# Reading the interface between a minibinder and a KilA-N domain protein

The starting design was an 81-residue helical minibinder resting against a largely helical face of its target, a KilA-N domain-containing protein from Alteromonadales. All structures and binding outcomes here were computed, not measured.

Target: MKNITLTFNNITATVYPNEDGMYDLNDIHRAFKLQKTKQPGQWRDSAKAFFENEGKIASVNLGRRGSQTLATQEALYAYAMWCDVEFYMVVVNAFTALTNGGH

Starting binder: SEEEIKEVEEKLRDMLEFYKKYVKLLKENPDHEEMRAFIKLYVEIRAGEFEELKRKEPSEEAERLVKEINEEIKRIRKLLQ

Predicted starting complex, target first:
């Protein structure tokens, strides 16, 4: 289980995967105050389609509470790339730091 | 239509900006293997969108943007070798 701590838009927060190792993109969008045009529900490019076809993105209908988009680590990279290349680098470096044991 | 042409031009400008940022990241982080692997995959996945934009009836501005994007793609591929 890989918990990552990110700092972006002057916000520091830890992101936790669920039991399946998937990250809630809606929580990430909200937590770091990403642009309104970058909500996960508006993400419709070929990278989303590719990872969705690979089973690395899952969309959950929450009914009146809206929807939830879950992503593996690699699909989260693709979402972050779509949002903001600087945000992508924050995300990938956080994961890389975990692999290096914080060194 | 003029609206469709402007939409294509805007998408090409956005794409060019992203490709320039990928080139900058690769040059600044030549040993970042996880980033390099992901950029390689991501560019390959998204290549079809660029080909679709090229087939629309572009303006002179769109043709210029396509040439610039092709140069950035060449740089990315060379940096990833």
């Amino acid at each position: 289980m890989k918990n990552i701590t990110l700092t972006f838009n002057n916000i520091t927060a830890t992101v936790y995967p669920n039991e399946d190792g998937m990250y809630d993109l809606n929580d990430i969008h909200r937590a770091f105050k990403l642009q309104k045009t970058k909500q996960p529900g508006q993400w419709r490019d070929s990278a989303k389609a590719f990872f969705e076809n690979e089973g690395k993105i899952a969309s959950v209908n929450l009914g009146r509470r809206g929807s939830q988009t879950l992503a593996t680590q690699e699909a989260l990279y693709a979402y972050a790339m779509w949002c903001d290349v600087e945000f992508y680098m924050v995300v990938v470096n956080a994961f890389t730091a975990l692999t290096n044991g914080g060194h | 239509s003029e609206e469709e042409i402007k939409e294509v031009e805007e998408k090409l400008r956005d794409m060019l900006e992203f490709y320039k940022k990928y080139v900058k990241l690769l040059k600044e982080n030549p040993d970042h293997e996880e980033m390099r692997a992901f950029i390689k995959l991501y560019v390959e996945i998204r290549a079809g969108e660029f080909e679709e934009l090229k087939r629309k009836e572009p303006s002179e501005e769109a043709e210029r943007l396509v040439k610039e994007i092709n140069e950035e793609i060449k740089r990315i591929r060379k940096l990833l070798q």

The binder's second helix supplied most of the interface. Its Met35, Phe38, Tyr42 and Ile45 covered a mostly nonpolar strip that included target Phe50, Tyr77, Met81 and Tyr88, flanked by polar contacts from binder Glu34, Arg46 and Glu49. The first helix leaned on target Met81, Val85 and Met89.

Each step mutated the incumbent, the best design so far, and mutations were kept only when predicted binding improved.

## Step 1: I39V and E49K

Binder Ile39 grazed target Met81, while Glu49 hydrogen-bonded to target Ser46, including its backbone. Next to the incumbent, the I39V/E49K variant was predicted to bind far worse. Val39 made no lasting contact, and Lys49 only brushed Ser46. Lysine cannot accept hydrogen bonds as a carboxylate does, a plausible cause, although the mutations were not separated.

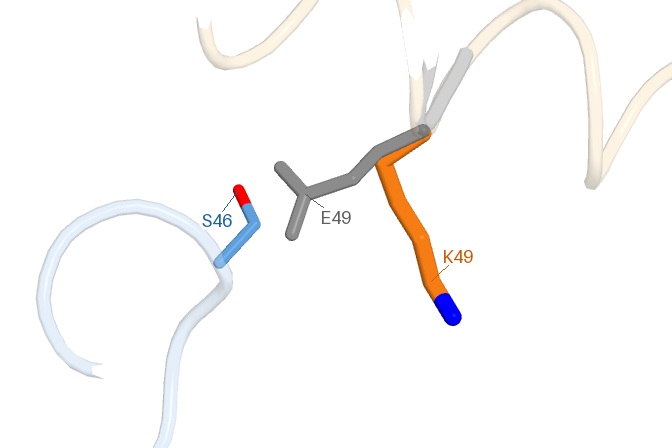
E49K beside target Ser46, with the old side chain overlaid in gray, the new one in orange and the target in blue. Throughout, dashed lines are the polar contacts of just the one model drawn; some don't hold up in repeat predictions, and the text doesn't count them.

## Step 2: Y42R

Binder Tyr42 lay against target Ala47, Ala78 and Met81. With Y42R, the complex was expected to be much less stable. No reliable pose emerged, so I could only infer that a flexible, charged side chain was a poor substitute for a ring on this nonpolar patch.

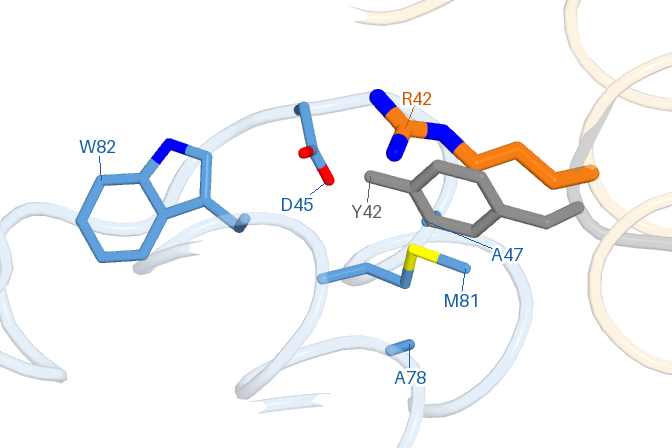
Y42R laid onto the earlier pose, near target Ala47, Ala78 and Met81.

## Step 3: L41V

Binder Leu41 made glancing contact with target Phe51 and Glu74. Predicted affinity after L41V was reduced. Valine still grazed Glu74 but no longer reached Phe51, suggesting that this position needed some length.

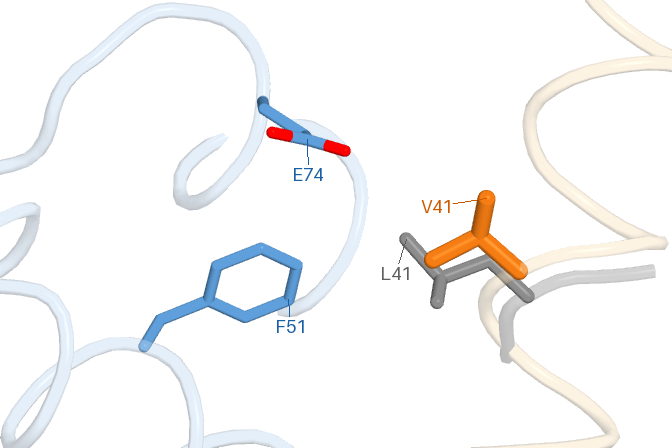
L41V with target Phe51 and Glu74.

## Step 4: Y22A

Tyr22, on the binder's first helix, rested on target Met81. Following Y22A, the binder was predicted to bind about as strongly as before, and the incumbent stood. Alanine lost the contact, but binder Phe18 now met Met81, perhaps compensating.

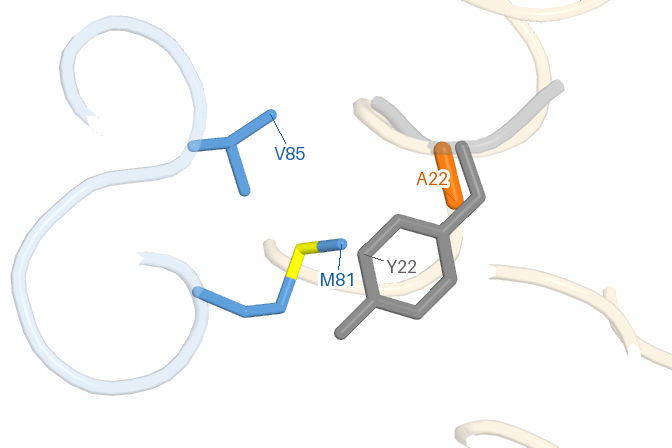
Y22A with target Met81 and Val85.

## Step 5: L41K

Binder Leu41, with its light hold on target Phe51 and Glu74, was now replaced by lysine. Introducing L41K increased the computed affinity, and this variant became the incumbent. Lys41 lay along target Phe50 and Phe51 and formed a salt bridge with Glu74. Its hydrocarbon stem and charged tip apparently suited this mixed surface, enough to outweigh the nearby positive charge of target Lys56 and a lost hydrogen bond between binder Glu34 and target Thr96.

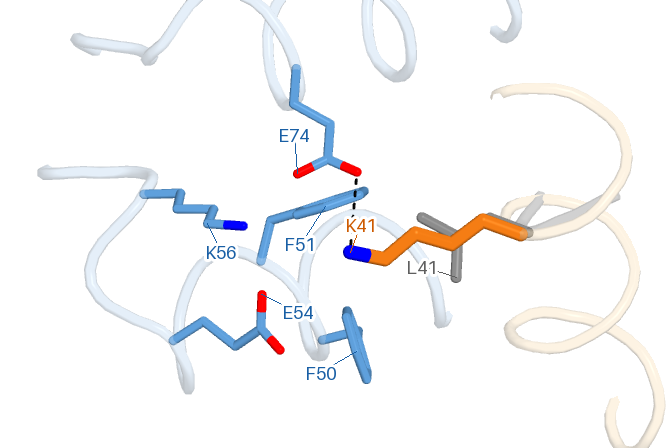
L41K among target Phe50, Phe51, Lys56 and Glu74.

## Step 6: R46L

Binder Arg46 touched target Ala47 and formed a salt bridge with Asp45. Compared with the incumbent, the R46L variant bound far worse in the prediction. Leucine merely skimmed target Ser46, and binder Glu49 lost its hydrogen bond to that serine's backbone. Arginine probably both paired with the aspartate and steadied the neighboring polar contacts.

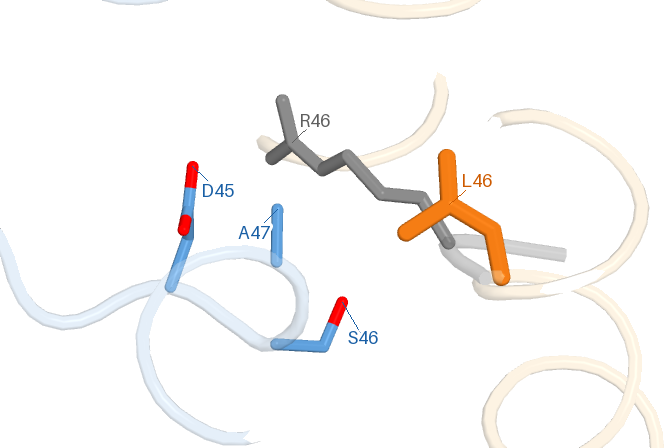
R46L with target Asp45, Ser46 and Ala47.

## Step 7: N29Y

Asn29, in a binder loop, hardly reached target Met89. With N29Y in place, the modelled complex was about as stable as before, so the mutation was not kept. Tyrosine did settle against Met89, but extra contact at this edge evidently counted for little.

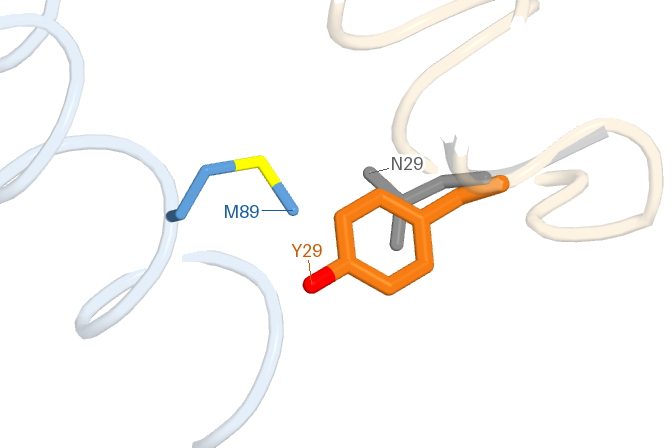
N29Y beside target Met89.

## Step 8: F38W and I45V

Binder Phe38 sat among target Glu74, Tyr77, Ala78, Met81 and Tyr88, and Ile45 covered target Ala47, Phe50 and Phe51. After F38W and I45V, predicted affinity was sharply reduced. Trp38 retained only Glu74 and Tyr77, and Val45 only Phe50. The larger ring may have fitted badly, the shorter branch may have left a gap, or both.

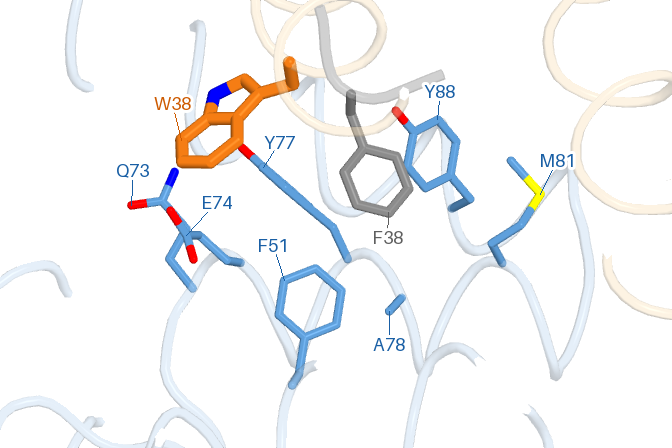
F38W among target Glu74, Tyr77, Ala78, Met81 and Tyr88.

## Step 9: E49H

Binder Glu49 hydrogen-bonded to target Ser46, though it lay near the like-charged Asp45. Following E49H, the binder was expected to bind much more weakly. Histidine made only fleeting contact with Ser46, as lysine had. With this position changed alone, the result suggested that the carboxylate's hydrogen bonds were worth more than any repulsion cost.

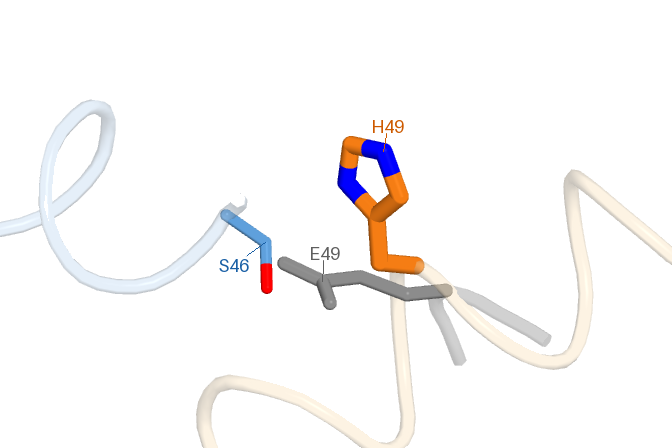
E49H beside target Ser46, with the old binder overlaid on the new pose.

## Step 10: M35K and I45Y

Binder Met35 lay on target Tyr88 and Met89, and Ile45 on target Ala47, Phe50 and Phe51. Introducing M35K with I45Y greatly decreased the predicted affinity. The variant had no trustworthy pose. A charge on a nonpolar surface and a bulky ring in isoleucine's place were both plausible culprits.

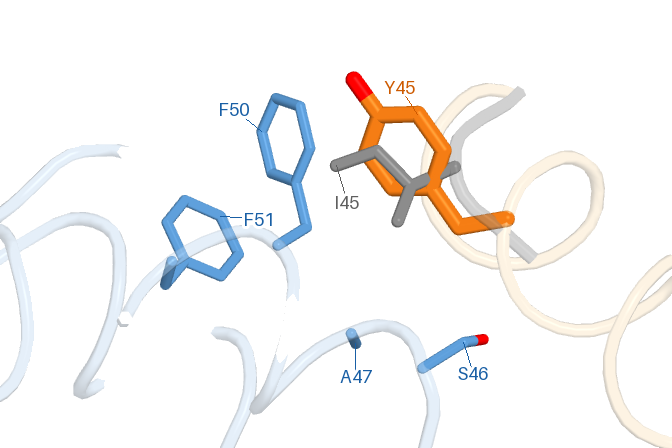
I45Y near target Ser46, Ala47, Phe50 and Phe51.

## Step 11: K41R and I45F

Binder Lys41 paired with target Glu74 and shared target Phe50 and Phe51 with Ile45. Against the incumbent, the K41R/I45F variant was predicted to bind far worse. Arg41 kept the salt bridge but left the aromatic rings, while Phe45 held only Phe50. Charge pairing was apparently not enough without the packing, though either mutation could have been responsible.

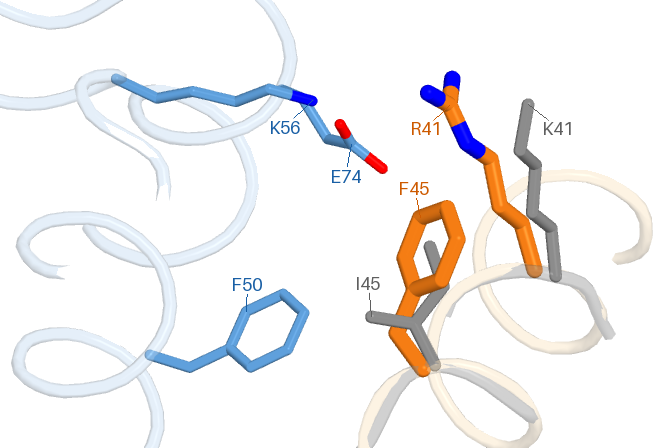
K41R and I45F with target Phe50, Lys56 and Glu74, the old binder overlaid on the new pose.

## Step 12: Y42N and I45V

Binder Tyr42 and Ile45 met over target Ala47, the former extending to Ala78 and Met81, the latter to Phe50 and Phe51. Once the binder acquired Y42N and I45V, the computed complex was far less stable. Its pose was too uncertain to read, but shrinking both side chains presumably removed much of the nonpolar surface here.

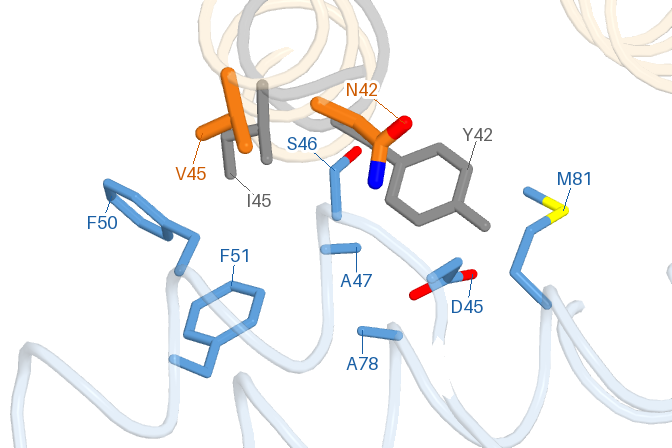
Y42N and I45V near target Ala47, Phe50, Phe51, Ala78 and Met81.

## Step 13: F38Y and I45Q

Binder Phe38 occupied the site around target Tyr77, Ala78, Met81 and Tyr88, with Ile45 against target Ala47, Phe50 and Phe51. Expected affinity after F38Y and I45Q fell steeply. The binder shifted, and Tyr38 hydrogen-bonded to the backbone of target Glu74 while losing Ala78, Met81 and Tyr88. Gln45 kept only Phe50. Both mutations put polar groups into nonpolar sites, so either might have displaced the helix.

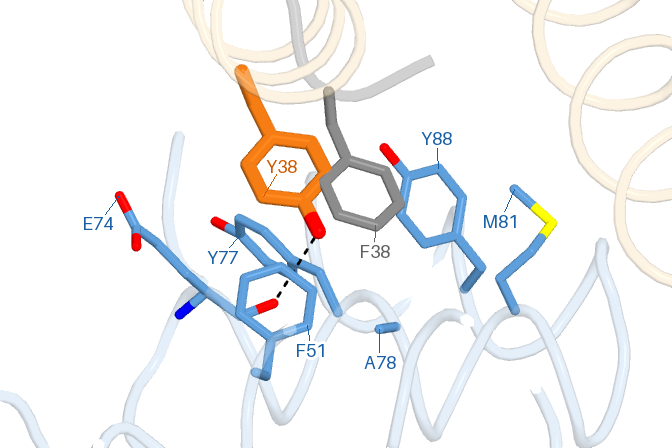
F38Y with target Glu74, Tyr77, Ala78, Met81 and Tyr88.

## Step 14: N29W and F38I

Binder Asn29 grazed target Met89, and Phe38 spanned the surface from target Glu74 to Tyr88. Following N29W and F38I, the binder was predicted to bind much more weakly. Trp29 rested on Met89, while Ile38 touched target Tyr77, Tyr88 and Val92 but gave up Glu74, Ala78 and Met81. Since tyrosine had been tolerated at position 29, I suspected the loss of the phenyl ring, though F38I was not tested alone.

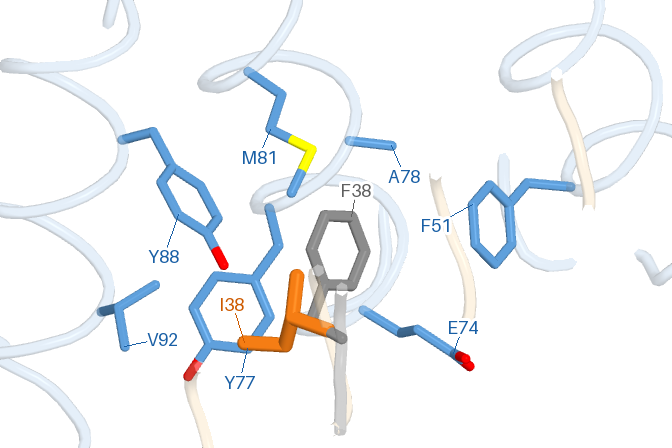
F38I with target Tyr77, Ala78, Met81, Tyr88 and Val92.

## Step 15: F18Q and H32F

Binder Phe18 touched target Val85, and the binder's loop residue His32 lay on target Val92 and hydrogen-bonded to Asn93. Introducing F18Q and H32F raised the predicted affinity, and both passed into the new incumbent. Gln18 only skimmed target Met81 and Val85, whereas Phe32 spread across Met89, Val92, Asn93 and Thr96. Broader packing may have repaid the lost hydrogen bond, but the gain belonged to the pair.

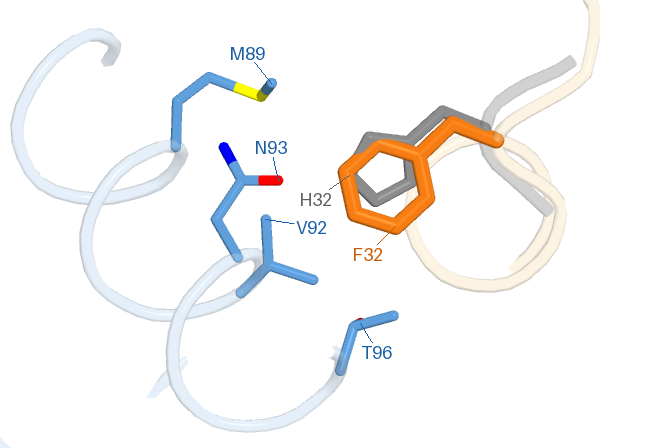
H32F against target Met89, Val92, Asn93 and Thr96.

## Step 16: I45R

Binder Ile45 covered target Ala47, Phe50 and Phe51, and its backbone hydrogen-bonded to Ser46. Next to the incumbent, the I45R variant was computed to bind far worse. Arginine lost Phe51 and the backbone bond, and binder Glu34 let go of its hydrogen-bond partners. New salt bridges, from binder Asp14 to target Lys38 and binder Lys21 to target Asp84, did not compensate. Like the earlier replacements, arginine seemed unable to reproduce isoleucine's fit.

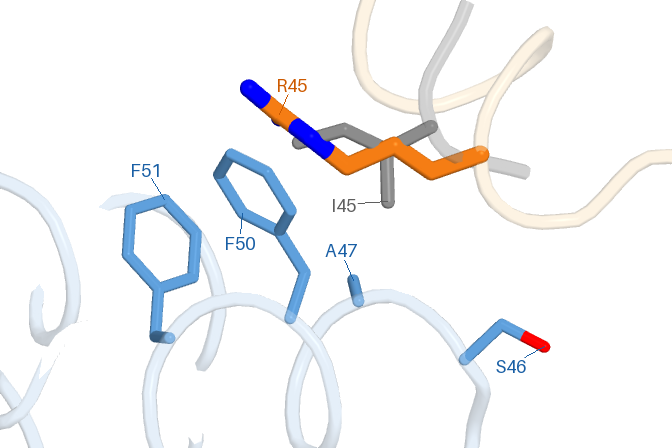
I45R with target Ser46, Ala47, Phe50 and Phe51.

## Step 17: E34Y

Binder Glu34 hydrogen-bonded to target Gln73 and Tyr77 and lay against Tyr77 and Val92. With E34Y, the complex was predicted to be much less stable. Tyrosine preserved the packing but neither hydrogen bond, suggesting that the carboxylate was what mattered.

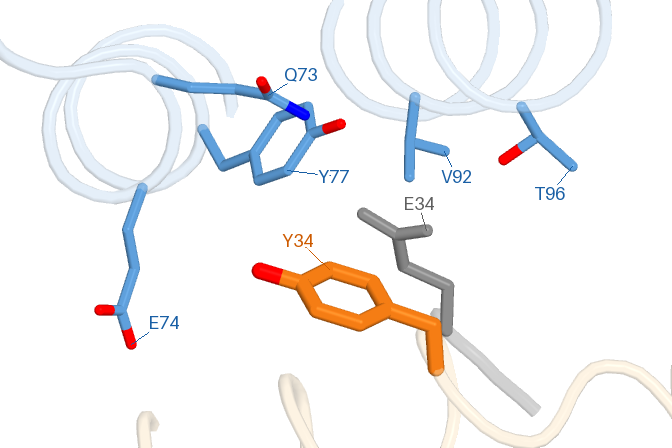
E34Y with target Gln73, Tyr77 and Val92.

## The final design and what the target favored

The best design overall came from step 15 and carried F18Q, H32F and L41K. It had a confidently modelled interface and was predicted to bind far better than the start.

Final binder: SEEEIKEVEEKLRDMLEQYKKYVKLLKENPDFEEMRAFIKKYVEIRAGEFEELKRKEPSEEAERLVKEINEEIKRIRKLLQ

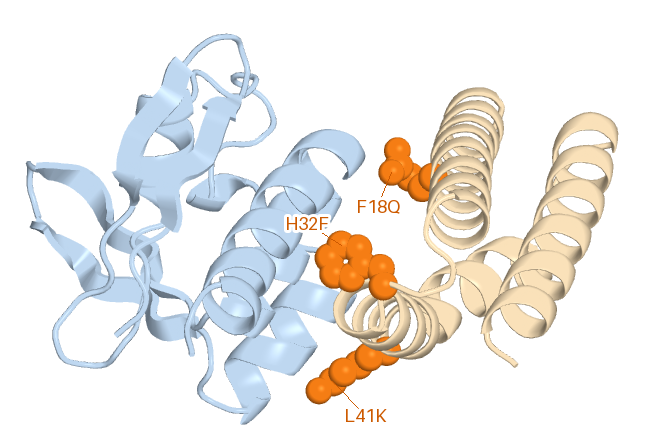
The final complex, with the target pale blue, the binder pale orange and the mutated side chains as orange spheres.

The predictions favored a closely fitted nonpolar core on the binder's second helix: Phe38 among target Tyr77, Ala78, Met81 and Tyr88, Tyr42 over Ala47 and Met81, and Ile45 against Phe50 and Phe51. Binder Met35 extended this core, though it and Phe38 were only ever changed alongside other residues.

Around the core, they favored specific polar partners: binder Glu34 for target Gln73 and Tyr77, Arg46 for Asp45, and Glu49 for Ser46. Binder position 41 did best with lysine, long enough to cover the target's phenylalanines and pair with Glu74. In the binder's loop, Phe32 was favored together with Gln18 on the first helix, while positions 22 and 29 were indifferent to the single mutations tried.

The predictions argued against putting charge into the core, resizing its side chains, shortening position 41, or giving up the flanking hydrogen bonds and salt bridges.